Client: A lysine stands out from a helix at this site, near a sheet and a proline-rich loop. The target is a stress-response A/B barrel domain-containing protein from leotiomyceta, possibly just one domain of it.

The target sequence is: MATHGISRVSIFRIPRVEDQEVVLEEFKKLKQCALKDGKPYILSVKAGRSLEDARNQDYSVVLQTTFDSLEDMQFFDNECQFHVRVKKLVAPRISPPPVVVFFKDVVSDSTA

The starting 94-residue minibinder is: GLSEEEVERKVEELLEVLERRHREYGNRKKLYVKRDPDKELNVYDAKGDWVNALFVESVSVEEAVRRIKEYFREKGINVEVRPAEEGKKYRRPI

The two are predicted to dock like this:
Amino acid sequence: MATHGISRVSIFRIPRVEDQEVVLEEFKKLKQCALKDGKPYILSVKAGRSLEDARNQDYSVVLQTTFDSLEDMQFFDNECQFHVRVKKLVAPRISPPPVVVFFKDVVSDSTA
Amino acid sequence: GLSEEEVERKVEELLEVLERRHREYGNRKKLYVKRDPDKELNVYDAKGDWVNALFVESVSVEEAVRRIKEYFREKGINVEVRPAEEGKKYRRPI
């Protein structure tokens, strides 16, 4: 297991269910279609609708991605052309503000 | 890329979205326009929260500022629009 991996969580308010479906379908393509130097570089992609809860504050779609390094996450952020395509599709469908955080997981790798 | 006509249409779409989001999310008095590293023009509010984006590389920050000001003035919306300030934090959206 990589010991320097970066996790990223993106949380969106997407009011219309139809827009949620469109966005989630596009997120399905991330792992295979987002390329760095012609190769997939995103280690994992998980996404879905929030389950009903009063604490959701209208945040309805979550995207979780992991990267091998901070450099790869910054490539996703600043250079990845497939990610630009995703941003163009997602941006008009969300109600601001989105929440984006990234971090190193310090909990789950206790046995490896 | 895009023809001049396609650029104008995309700018018009941006302006309509900015107006709608202004009406939905409160009366934002100040907007800031920034060219982010992925070459998007992003619009942020005074708190640094993302409001919208323009995905057209041929439009400069200064041209976007001018067009947003003019559009809101024509609509009677009192909003100050400026290029992004150095040292201010902006929360990139996606």

Consultant: Every structure and effect here comes from a computed assessment of the interface, not from measurement.

Client: What does the binder loop substitution F55W do?

Consultant: The start has no reliable placement on the target, so F55 has no contacts to compare. Predicted binding is essentially unchanged, although W55 lies against target K87 and K88. The start remains the running best.

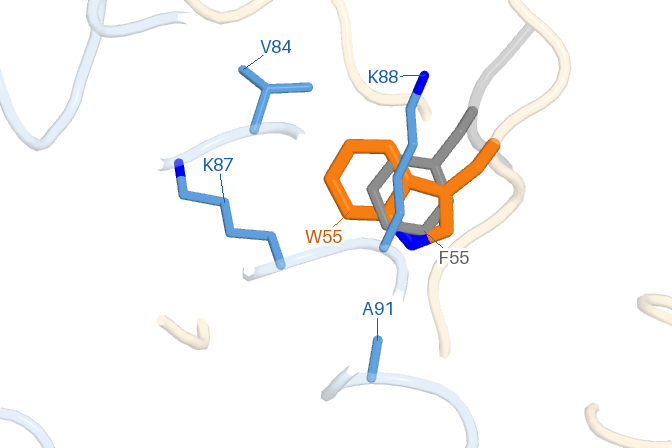
F55W beside target V84, K87, K88 and A91, with the old side chain gray, the new one orange and target residues blue. Here and below, any dashes link polar atoms that lie close in one sampled model; the discussion ignores those that don't recur across predictions.

Client: And P93F, in the binder's tail?

Consultant: P93 likewise has no defined contacts. Predicted binding improves, making this the running best. F93 meets target F12, K87, V90, A91, I94 and P98, so its ring probably anchors the tail on a largely nonpolar patch.

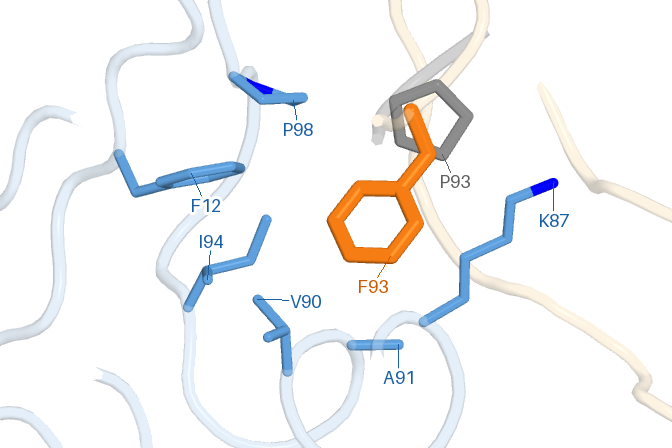
P93F with target F12, K87, V90, A91, I94 and P98.

Client: How about E12R+D49N+F93P?

Consultant: Binder E12 has no steady partner, D49 rests on target P97, and F93 covers that patch. This mutant is far less likely to bind, by the model, and has no dependable placement. Losing the ring is a plausible cause, though the other substitutions may contribute.

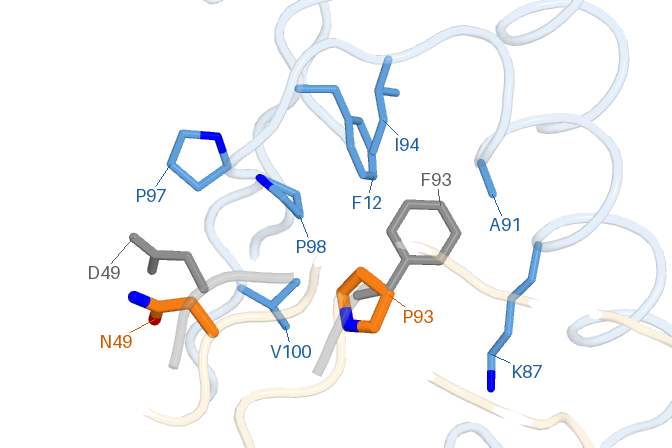
F93P and D49N near target F12, K87, A91, I94, P97 and P98.

Client: What about R21K, in the binder's first helix?

Consultant: R21 hydrogen-bonds to the backbone of target A91 and I94 and touches P96. The mutant is expected to be a stronger binder and is carried forward. K21 keeps the A91 bond and lies against target P92 and P96. Binder V17 and R20 now reach P92 too, while binder W50 leaves P96. The shorter side chain may let the helix settle closer.

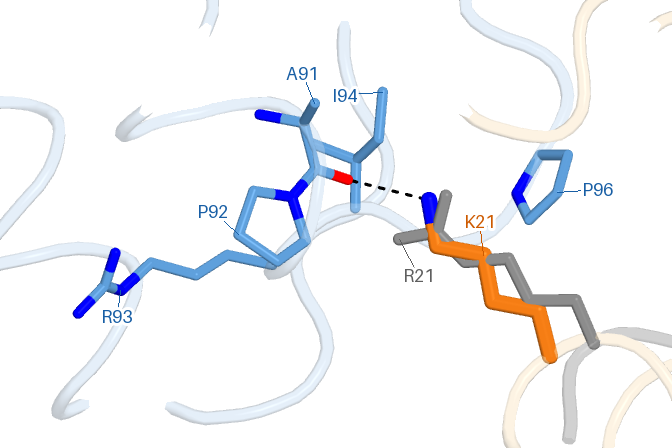
R21K with target A91, P92, I94 and P96.

Client: What happens with R20V+P37A+F93I?

Consultant: Binder R20 bonds to the target P92 backbone, P37 grazes target N78, and F93 occupies the nonpolar patch. Predicted binding falls sharply, with no clear docking. Isoleucine may be a poor substitute for the ring, and valine cannot make arginine's hydrogen bond, but these effects cannot be separated.

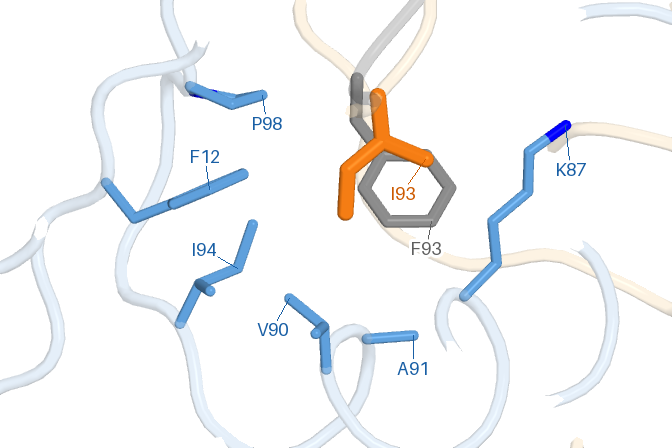
F93I among target F12, K87, V90, A91, I94 and P98.

Client: And K21F?

Consultant: K21 bonds to the target A91 backbone and touches P92 and P96. Predicted binding is reduced, so lysine stays. F21 only brushes P96, and binder V17, R20 and Y25 lose contacts too. A rigid ring with no hydrogen-bond donor seems to unsettle this helix face.

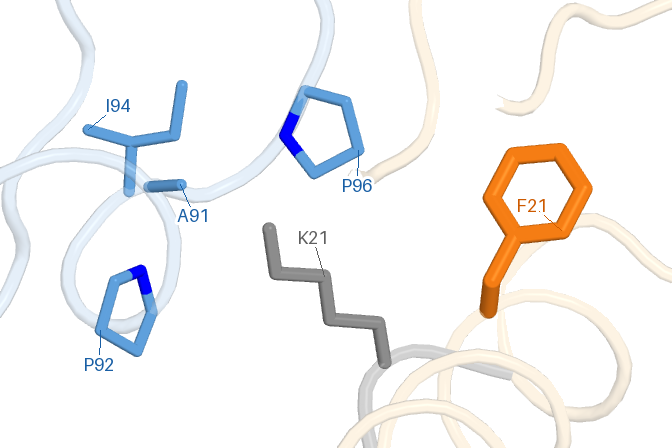
K21F beside target A91, P92, I94 and P96.

Client: How does Y25E+D38F+F55N fare?

Consultant: Binder Y25 lies on target S95 and P96. D38 touches target N78 and forms a salt bridge with K87, that helix lysine, while F55 covers target K87, K88 and A91. A much weaker binder is expected, and its position is uncertain. Removing two rings and a charge pair together probably costs too much.

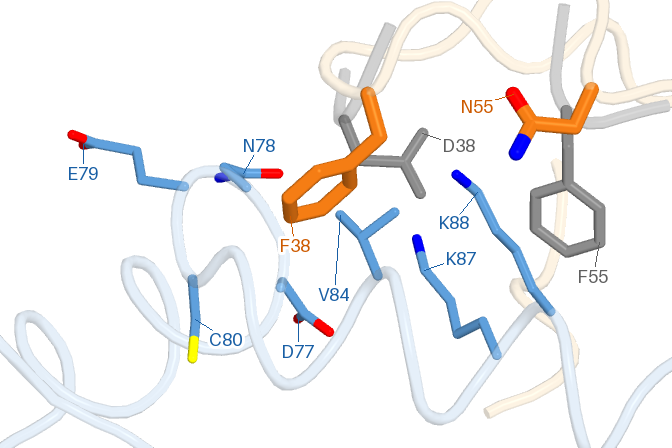
D38F and F55N near target N78, V84, K87 and K88.

Client: What does I94F do at the binder's very end?

Consultant: Its backbone bonds to target R8, and it touches target F12, F27 and K87. Predicted binding improves greatly, giving a new running best. F94 contacts target S10, F12, F27, L63, H83, V86, K87 and V90, and its backbone now bonds to H83. The larger ring appears to fill a pocket between the target's sheet and helix.

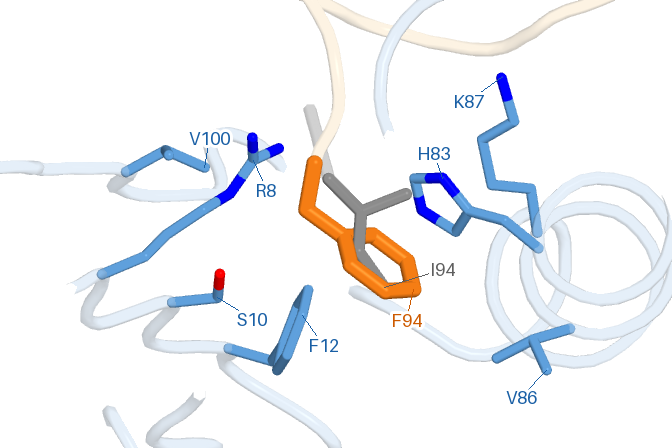
I94F with target R8, S10, F12, H83, V86 and K87.

Client: And L14F, in the first helix?

Consultant: L14 makes no lasting target contact. The model finds this mutant more likely to bind, so it is kept. F14 has no steady partner either. Elsewhere, binder E40 gains contact with target K87, and binder K21 loses a bond to target I94. These contacts do not clearly explain the gain.

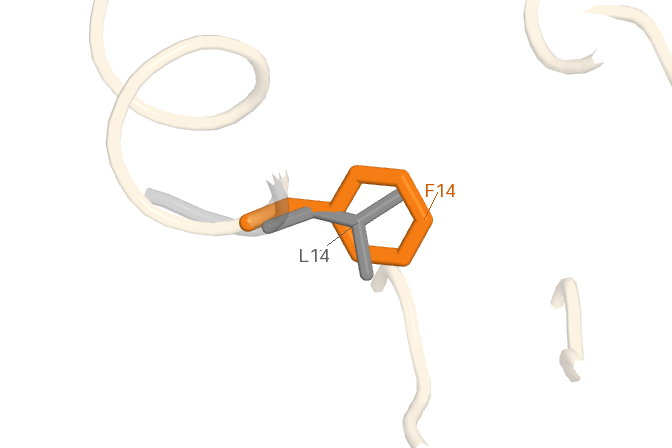
L14F, with no target residue close enough to draw.

Client: What about Y25T?

Consultant: Y25 now rests against target P15, S95 and P96. Predicted binding stays about level, and the running best keeps tyrosine. T25 merely skims S95, suggesting that the ring's packing contributes little.

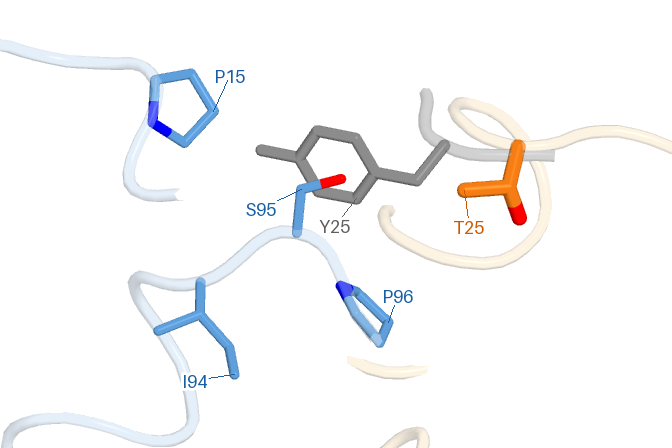
Y25T near target P15, I94, S95 and P96.

Client: And W50L, on the binder's third strand?

Consultant: W50 spans target A91, I94 and P98. Predicted binding is greatly reduced, so tryptophan stays. L50 loses those contacts and only grazes target P96. Leucine is hydrophobic too, but probably too small to bridge this surface.

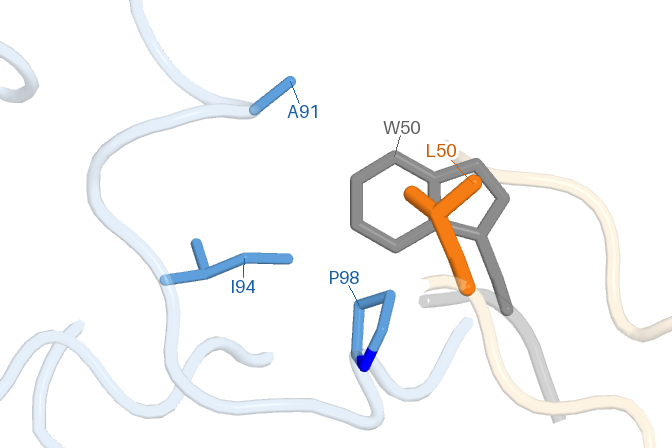
W50L with target A91, I94 and P98.

Client: What comes of D49W+R92Y+F93M?

Consultant: Binder D49 touches target P97, R92 hydrogen-bonds to target N78 and the D77 backbone, and F93 sits on its patch. Binding becomes far less likely, by the model, and no reliable arrangement emerges. Crowding, lost hydrogen bonds or the missing flat ring at 93 could each be responsible.

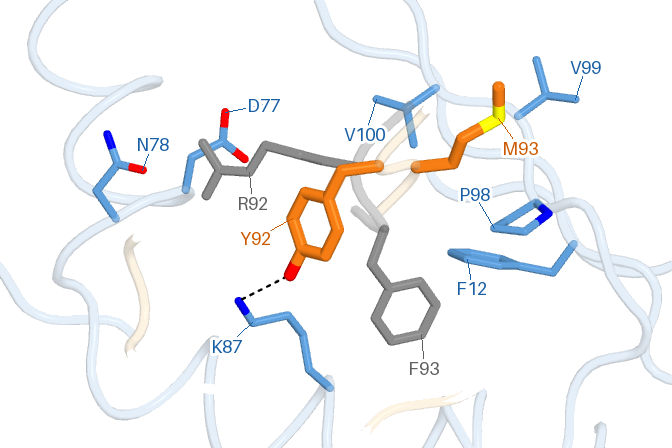
F93M and R92Y near target F12, D77, N78, K87 and P98.

Client: And F93W alone?

Consultant: F93 contacts target K87, V90, A91, I94 and P98. There is no real change in predicted binding, and phenylalanine is retained. W93 keeps those partners and adds target F12, so the patch seems to accept either aromatic ring.

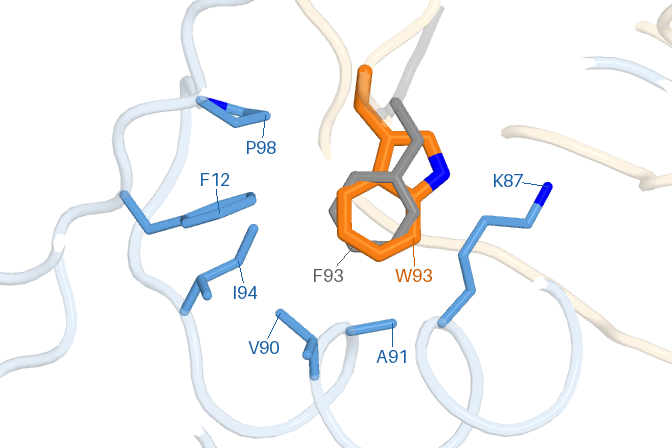
F93W among target F12, K87, V90, A91, I94 and P98.

Client: How about the loop substitution D38H?

Consultant: D38 touches target N78 and pairs with K87. The mutant is expected to bind about as well, leaving the running best in place. H38 hydrogen-bonds to target K87 and the backbone of D77, E79 and C80. These bonds may simply offset the lost salt bridge.

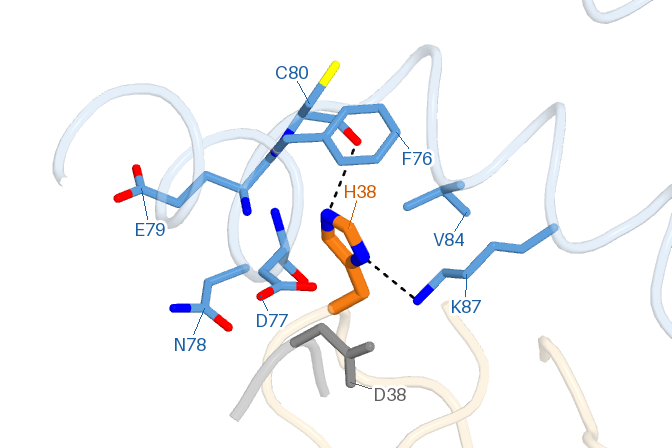
D38H beside target D77, N78, E79, C80, V84 and K87.

Client: What does F55D do?

Consultant: F55 lies across target K87, K88 and A91. A far weaker binder is predicted, so phenylalanine stays. D55 forms a salt bridge with K88 but leaves K87 and A91. Apparently that charge pair cannot replace a ring covering alanine and the lysines' hydrocarbon stems.

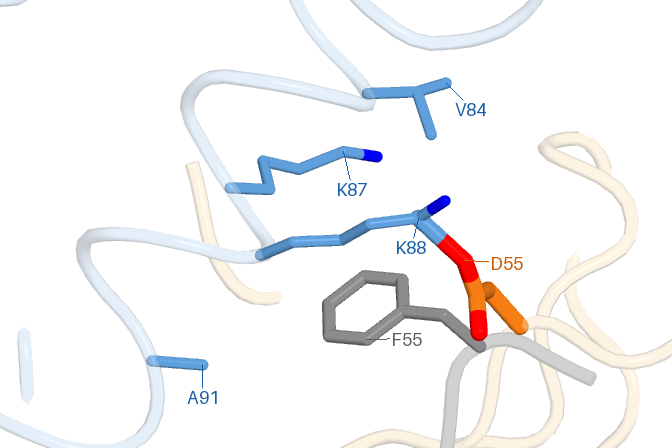
F55D with target V84, K87, K88 and A91.

Client: And K10E+R28Y+E40T?

Consultant: Binder K10 has no stable contact, R28 brushes target P96, and E40 forms a salt bridge with target K87. Predicted binding is improved, and all three are carried forward. E10 pairs with target K88, Y28 still just brushes P96, and T40 trades K87 for target V84. The charge reversal near K88 may help, but no mutant isolates it.

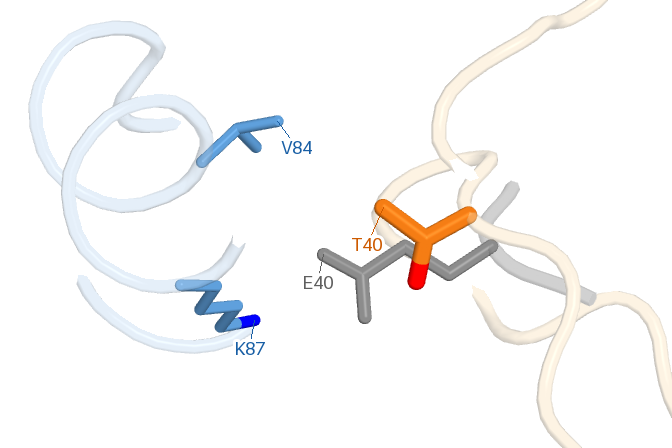
E40T beside target V84 and K87.

Client: What about R92S?

Consultant: Binder R92 bonds to target N78 and the D77 backbone, though it sits near the like charge of target K87. The mutant is expected to be a weaker binder and is not kept. S92 holds no steady contact, suggesting that arginine's reach and hydrogen bonds outweigh the repulsion.

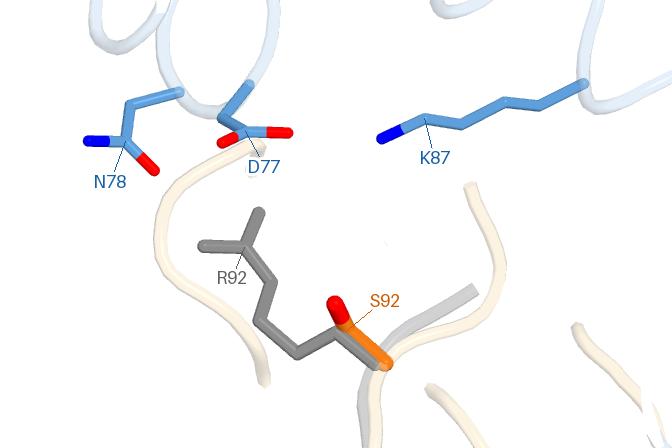
R92S with target D77, N78 and K87.

Client: Which design is best overall?

Consultant: It carries K10E+L14F+R21K+R28Y+E40T+P93F+I94F. Its modelled interface is confident, and predicted binding is far better than at the start.

Its sequence is: GLSEEEVEREVEEFLEVLERKHREYGNYKKLYVKRDPDKTLNVYDAKGDWVNALFVESVSVEEAVRRIKEYFREKGINVEVRPAEEGKKYRRFF

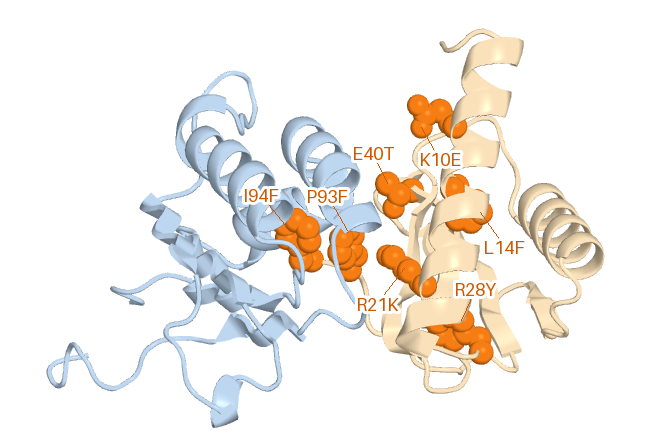
The final complex, with the target pale blue, the binder pale orange and side chains that differ from the start as orange spheres.

Client: So what does this target want from a binder?

Consultant: The predictions favor aromatic anchors on the binder: phenylalanine at 94 for the pocket between sheet and helix, phenylalanine or tryptophan at 93, tryptophan at 50, and a ring at 55 over target K87 and K88.

Around these, they favor long hydrogen-bond donors that reach the target backbone, especially binder K21 and R92. An acid at binder 10 and arginine at 20 may help, though neither is tested alone, and binder F14 is favored for unclear reasons. Binder 25 tolerates threonine, and 38 accepts aspartate or histidine.

They argue against shrinking the anchors, exchanging the ring at 55 for an acid, putting phenylalanine at 21, or shortening the side chain at 92.